# PEP-utilising enzyme mobile domain binder: mutation log

The target is a PEP-utilising enzyme mobile domain-containing protein from the Patescibacteria group; the sequence shown may be one domain of it.

Target sequence: MQFKGISACPGKASGLVCIINHTDQFAHCTEENIVLLNQVKPNAALAKKVKAILAVHGGVTSHAAIVARENNKPAIVGLSEEILWKIKNGDMVEVDAEKGIVRKID

Starting binder, the first template: SRLKAFEKFERNLKKDYEDVEKYFKSFLKEKIEEALKNGGSLEDIEEIIKSNKRRKKKFKEWLYAFHKKQLLKDLQ

Structure prediction before any mutation:
């Protein structure tokens, strides 16, 4: 199962998904996580901590894209809301940010 | 047409530059407020301003390269 978005910063990563709907949830993410942002603006601390950044909606000038680029963090933005229905916290995903592809690993 | 490709390039770049200006302006305000709250010196604030300008310039250079690549594809 794959999802496509806009490459904001190239790179590859695999890890456990951490879904963020509110900034209070940043503490839920660890260095083992790939963060999936649901219309939440990340900060540099979160970007440095996680393996990759995925964002629902947004473009190359979004906060997520800029933060990711500045921290050289693999990132995909502009993802459809569909990903929130099909991916759960703790799911393993593979991110190919250069291709703009997220793949759920089963 | 080639003219339409150049017009698209200029329009998209201008819009993205405007977005980047807003982002870095807001970031600068936030960082200065944080430094003042934590007792930051004038030297600390000057470094924040200089760093913010440098980061904005670097990101705009990347945006230019990004849109130039799209323009070159459109011209083929």

Everything below, structures and outcomes alike, is a computed forecast of how binding would change; nothing was measured.

## R55H

The first variant replaced R55, in the binder's second helix, with histidine. When R55H was applied, contact with the target was predicted to weaken. In the template, R55 lay against the target's helical residue E70 and formed a salt bridge with it. The model could not place H55 with confidence, so its new contacts are unknown. Histidine carries a full positive charge less reliably than arginine, which may have cost the pairing with the acidic E70. The template kept R55.

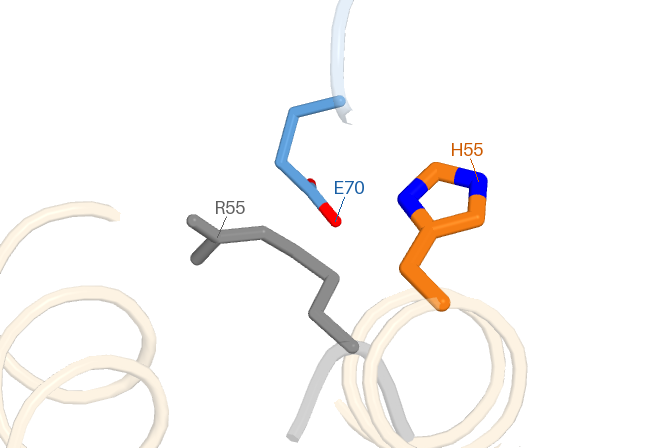
Close-up of R55H, with the old side chain in gray, the new one in orange and the target's E70 in blue. Only one of the repeated predictions is pictured each time, with dashes for its possible hydrogen bonds; only those that persist from model to model count as bonds in the text.

## F24A

This mutation cut F24, in the binder's first helix, back to alanine. As for F24A, the binder ended up binding far worse in the prediction. F24 had rested its ring on the target's I66, a greasy helical residue. No reliable placement came out for A24. The likely reason is size: alanine has too little side chain to replace the nonpolar surface the ring had offered. F24 stayed.

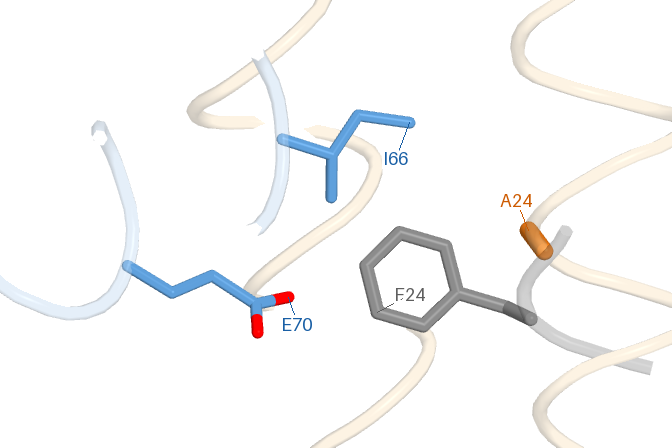
Close-up of F24A, with the target's I66 and E70 drawn.

## R55Y

Here R55 became tyrosine. Due to R55Y, the interaction was badly undermined, according to the model. The residue being replaced was again the salt-bridge partner of the target's E70, and the position of Y55 could not be predicted with any certainty. Tyrosine is large and can form hydrogen bonds, but it is normally uncharged, so bulk and polarity probably could not stand in for the lost positive charge. The template was unchanged.

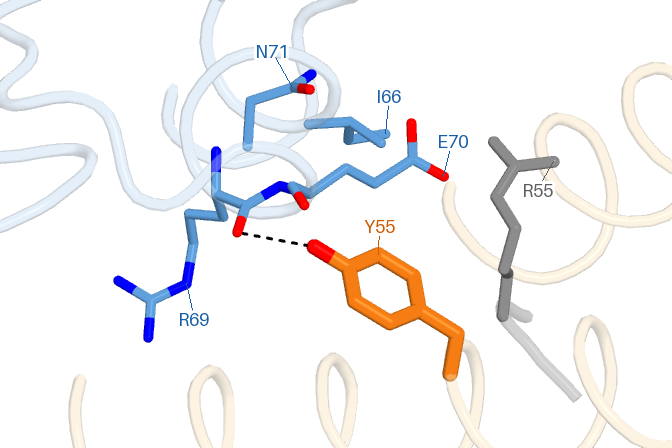
Close-up of R55Y, with the target's I66, R69, E70 and N71 drawn.

## D16Q + F24H

This variant carried two mutations in the first helix, D16Q and F24H. Comment attached to the pair: it seemed to hurt binding severely, as predicted. In the template, D16 touched the target's loop residue T61, while F24 covered I66. Neither new side chain was placed confidently. Histidine is more polar than phenylalanine and so probably a poorer match for I66, but the two changes came together and their shares cannot be separated. Neither was carried forward.

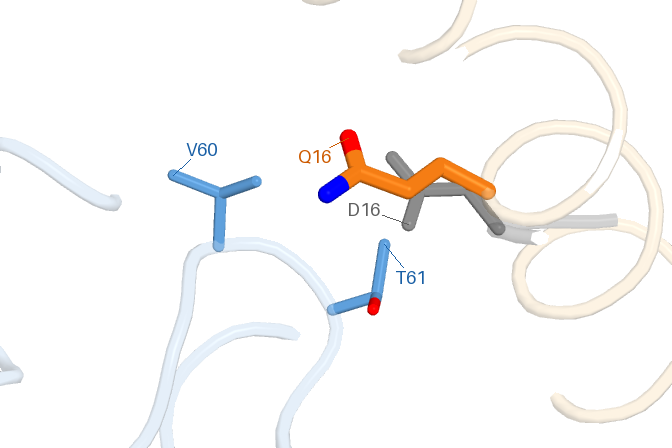
Close-up of the D16Q site in the D16Q + F24H variant, with the target's V60 and T61 drawn.

## R55I

Isoleucine took the place of R55 in this variant. R55I on the binder: predicted binding well down vs. the template. The arginine's contact and salt bridge with the target's E70 were at stake, and the model gave no dependable position for I55. Isoleucine is nonpolar and uncharged, so it presumably offered nothing to balance the negative charge of E70. R55 remained in the template.

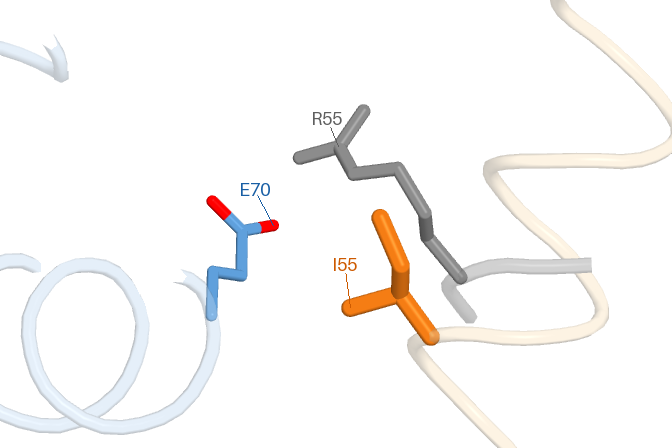
Close-up of R55I, with the target's E70 drawn.

## F24N

F24 was changed to asparagine, a small polar residue. With F24N in place, the binder appeared to underperform the template by a wide margin, again as a prediction. The aromatic ring that had covered the target's I66 was gone, and the pose of N24 was too uncertain to read contacts from. A polar amide is probably a poor partner for a nonpolar isoleucine. The mutation was dropped.

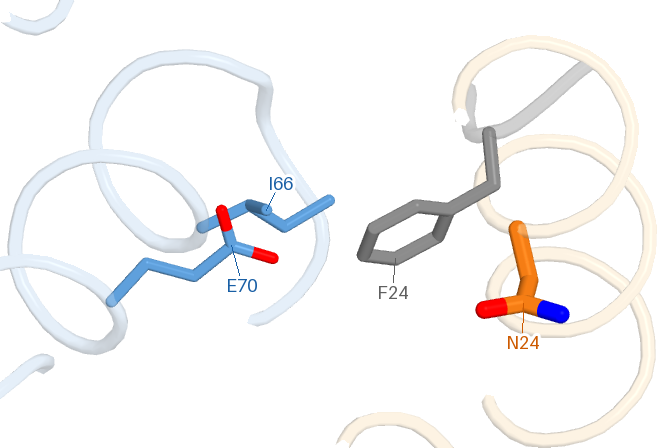
Close-up of F24N, with the target's I66 and E70 drawn.

## F24R

This variant put a long, positively charged arginine at position 24. When F24R was applied, contact with the target was expected to weaken greatly. The template's F24 met I66 with a nonpolar ring; where R24 would sit could not be settled. Arginine has length to spare, so size is an unlikely culprit. More plausibly, the charge was unwelcome where the template had buried a greasy contact. F24 was retained.

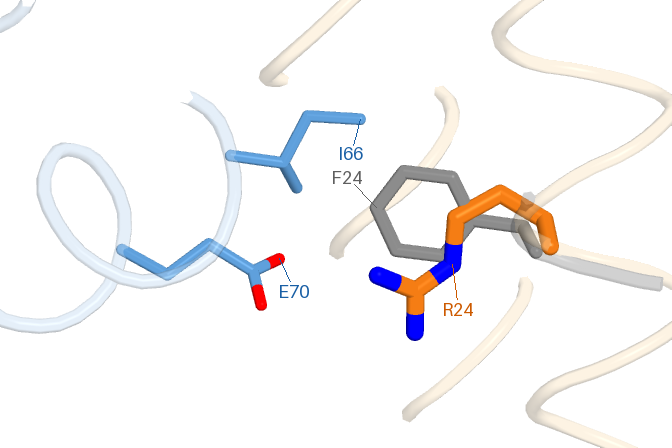
Close-up of F24R, the variant laid onto the earlier design's pose, with the target's I66 and E70 drawn.

## R55N

Asparagine replaced R55. As for R55N, the binder ended up binding far worse by prediction. The template's arginine both touched the target's E70 and paired with its charge, whereas N55 had no trustworthy placement. Asparagine is polar but neutral and much shorter than arginine, so it probably could not supply the same ionic attraction. The template went forward with R55 intact.

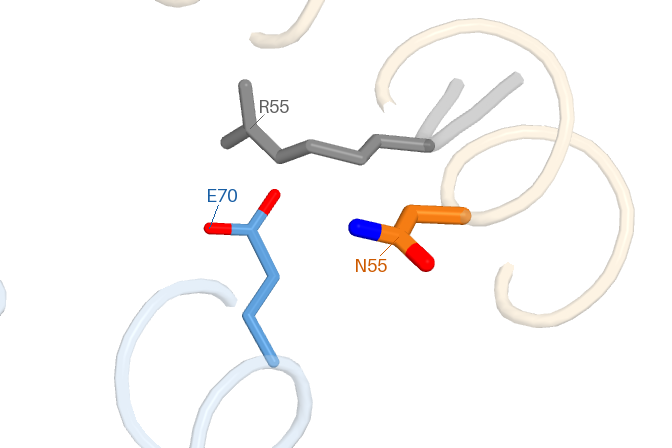
Close-up of R55N, with the target's E70 drawn.

## F24G

Glycine at position 24 removed the side chain altogether. Due to F24G, the interaction was severely undermined in the model. The contact between F24 and the target's I66 had nothing to replace it, and no firm pose was obtained. Losing the whole nonpolar side chain is the simplest explanation, though glycine also tends to loosen helices and this residue lies within one. The mutation was not kept.

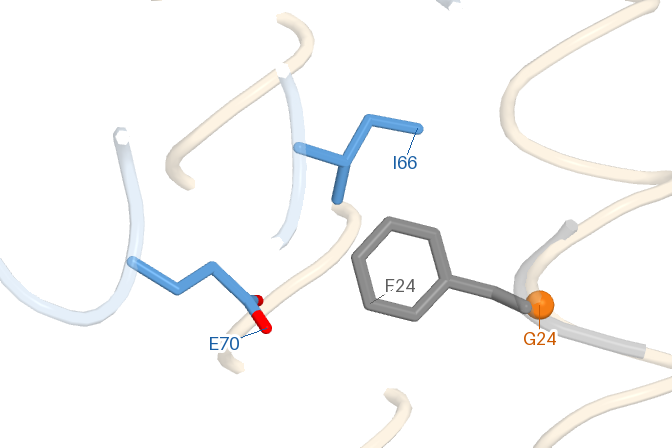
Close-up of F24G, the variant laid onto the earlier design's pose, with the target's I66 and E70 drawn.

## F66L

This mutation exchanged F66, in the second helix, for leucine. Comment attached to F66L: it seemed to help binding, in the prediction. Both the old phenylalanine and the new leucine rested on the target's loop residue V60. Leucine kept the site nonpolar with a smaller side chain, but the contacts are the same before and after and do not explain the gain. F66L was carried forward, so the template now had L66.

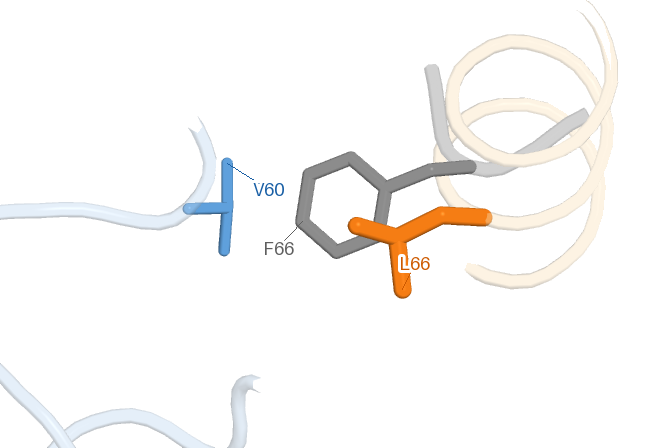
Close-up of F66L, with the target's V60 drawn.

## L66I

The new leucine was then swapped for isoleucine. L66I on the binder: predicted binding down vs. the template. L66 had been in contact with the target's V60; I66 of the binder held no lasting contact with the target. The two side chains are equally nonpolar and about the same size, so the difference probably lies in their shape, with isoleucine branching closer to the backbone. L66 stayed in the template.

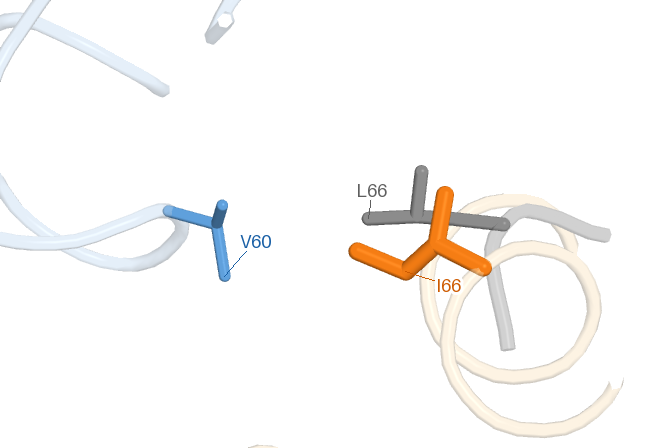
Close-up of L66I, with the target's V60 drawn.

## F24L

Leucine, nonpolar but not aromatic, was placed at position 24. With F24L in place, the binder appeared to underperform the template by a large predicted margin. F24 had covered the target's I66, and the model was not sure where L24 would go. Since leucine is also greasy, hydrophobicity alone seems not to satisfy this position; the flat aromatic ring probably matters too. F24 remained.

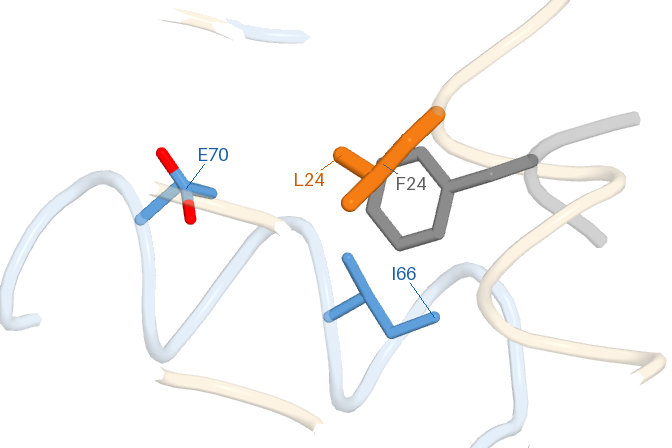
Close-up of F24L, with the target's I66 and E70 drawn.

## K69R

Near the end of the second helix, the binder's K69 became arginine. When K69R was applied, contact with the target was predicted to persist essentially unchanged. Neither the lysine nor the arginine held a lasting contact with the target, and both are positively charged, so little was altered that the target would be likely to notice. The mutation was not adopted, and the template kept K69.

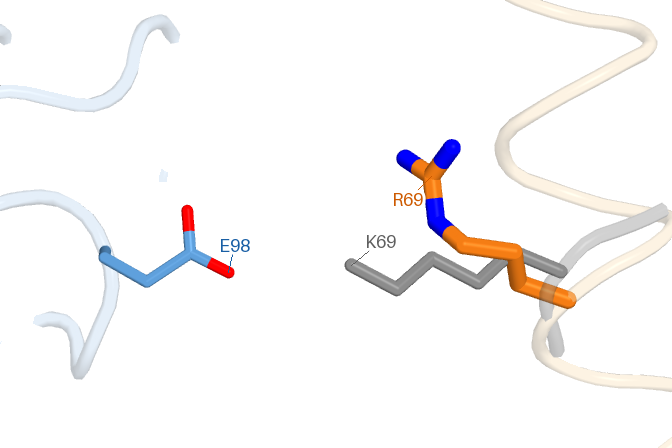
Close-up of K69R, with the target's E98 drawn.

## Y23S

Y23, beside F24 in the first helix, was reduced to serine. As for Y23S, the binder ended up binding worse in the prediction. Y23 had lain against the target's H63 and I66; S23 only grazed T61 and I66. The binder's F27 picked up contacts with both H63 and I66, but evidently not enough to compensate. Serine is small and lacks a ring, which probably left the target's surface less well covered. Y23 was kept.

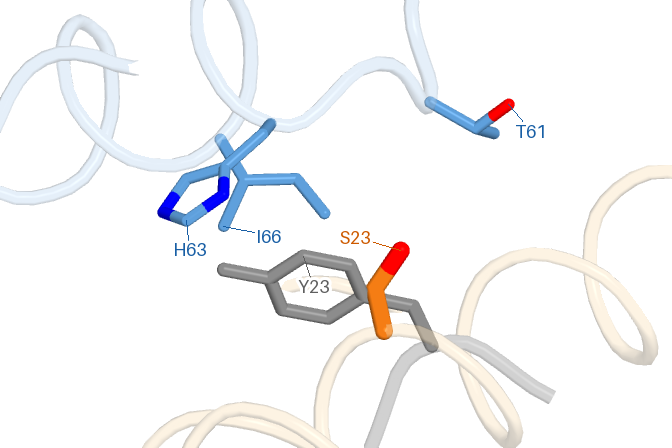
Close-up of Y23S, with the target's T61, H63 and I66 drawn.

## F24Y

Position 24 was next given tyrosine, which resembles phenylalanine with an added hydroxyl group. Due to F24Y, the interaction was reinforced, by the model's estimate. Y24 kept the contact with the target's I66, and it also touched E70 and formed a hydrogen bond with it. Tyrosine probably suits the site because it retains the aromatic ring while adding a polar group for the acidic neighbor. F24Y joined F66L in the template.

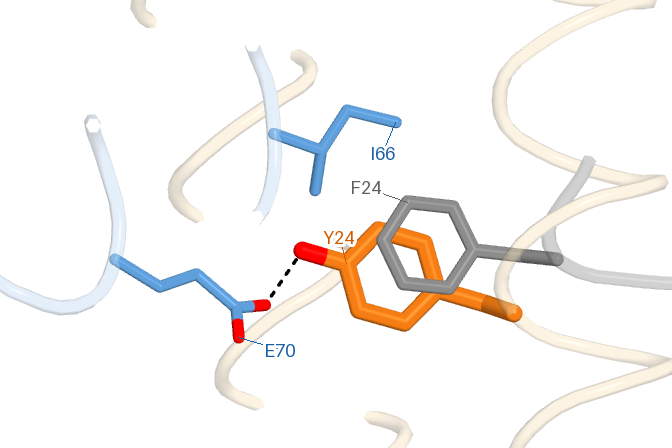
Close-up of F24Y, with the target's I66 and E70 drawn.

## F59Q + E61K

Two second-helix mutations were made together, F59Q and E61K. Comment attached to the pair: it seemed to help binding, as predicted. Q59 kept F59's contacts with the target's I66 and R69 and added a hydrogen bond to R69. Neither E61 nor K61 had a lasting contact. Elsewhere, the binder's W62 gained the target's A8, and L63 gained V60. The polar amide of Q59 may suit R69 better than a ring did, but the credit cannot be divided. Both mutations entered the template.

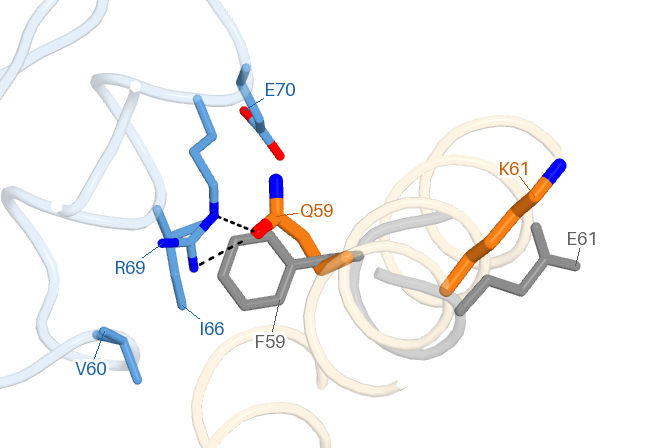
Close-up of F59Q + E61K, with the target's V60, I66, R69 and E70 drawn.

## W62Q + K69R

This variant combined W62Q with K69R in the second helix. W62Q and K69R on the binder: predicted binding down vs. the template. W62 had covered the target's A8, V60 and R69; Q62 kept only R69, adding a hydrogen bond to its backbone. The binder's R69 formed a salt bridge with the target's E98, Y23 bonded to H63, and Q59 to the backbone of I66. L63 reached the target's R69, but L66 lost V60. The new polar contacts probably did not repay the lost nonpolar cover. Neither mutation was kept.

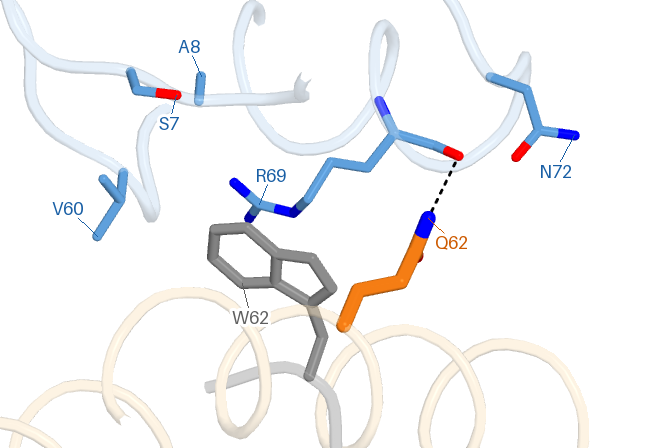
Close-up of the W62Q site in the W62Q + K69R variant, with the target's S7, A8, V60, R69 and N72 drawn.

## W62Q

The tryptophan mutation was then tried alone. With W62Q in place, the binder appeared to underperform the template, in prediction. Q62 again traded contacts with the target's A8 and V60 for a hydrogen bond to the backbone of R69, and L66 again lost V60. Q59 bonded to the backbone of I66, L63 touched R69, and the unmutated K69 formed the salt bridge with E98 itself. So W62Q is enough to bring a loss, probably because glutamine is smaller and more polar than tryptophan. W62 stayed.

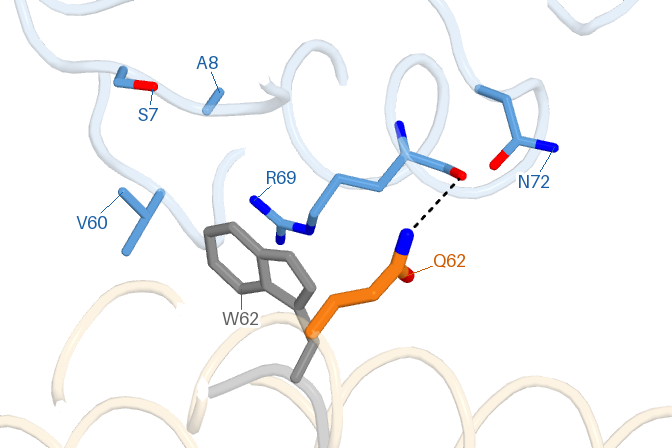
Close-up of W62Q alone, with the target's S7, A8, V60, R69 and N72 drawn.

## Q59R

Glutamine 59 was replaced with arginine. When Q59R was applied, contact with the target was forecast to weaken drastically. Q59 had touched the target's I66 and R69 and hydrogen-bonded to R69, while R59 could not be placed with confidence. Setting one positive charge against another is the likeliest problem. The mutation was rejected, leaving Q59 in the template.

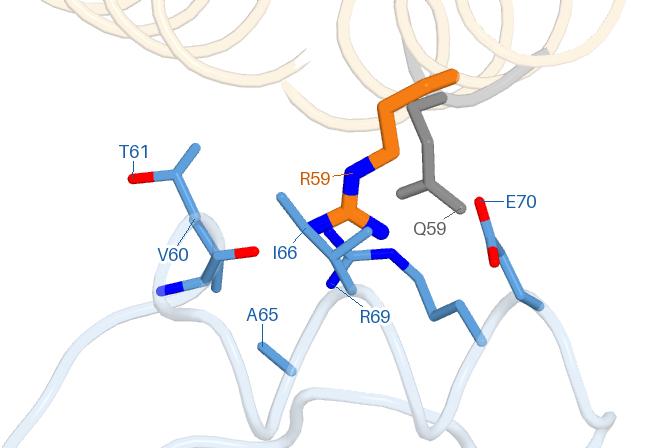
Close-up of Q59R, the variant laid onto the earlier design's pose, with the target's V60, T61, A65, I66, R69 and E70 drawn.

## Final design

The best design overall carries F24Y, F59Q, E61K and F66L, and is predicted to bind far better than the starting binder. The model is confident of its interface.

Final binder sequence: SRLKAFEKFERNLKKDYEDVEKYYKSFLKEKIEEALKNGGSLEDIEEIIKSNKRRKKKQKKWLYALHKKQLLKDLQ

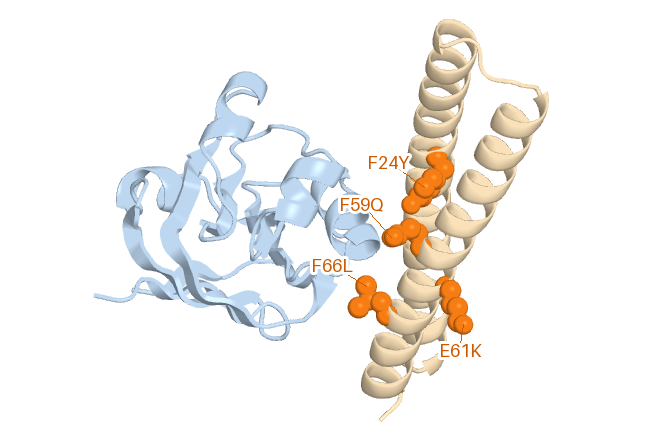
The whole final complex, with the target in pale blue, the binder in pale orange and the side chains that differ from the start as orange spheres.

## What this target wants from a binder

The predictions favor a two-helix surface that covers the target's V60, I66 and R69 and answers the charge of E70. At position 24, they favor an aromatic ring with a polar tip: tyrosine improved on phenylalanine, while small, charged and non-aromatic replacements all did far worse. Histidine failed there too, but only alongside D16Q. At position 23, tyrosine was favored over serine.

Position 55 calls for arginine facing E70. Every replacement lost ground, histidine less than the neutral tyrosine, isoleucine and asparagine. At position 59, glutamine facing the target's R69 looks suitable and arginine should be avoided, though glutamine's own benefit is unproven because it arrived with E61K.

Position 62 favors a broad, nonpolar tryptophan over glutamine, even though glutamine gains a hydrogen bond. Position 66 favors leucine over both phenylalanine and isoleucine, so shape appears to count as well as greasiness. Position 69 tolerates lysine or arginine about equally. D19, which touches and hydrogen-bonds to the target's T61, and L63, which covers V60 and T61, were never mutated; keeping them is sensible, but their importance is untested.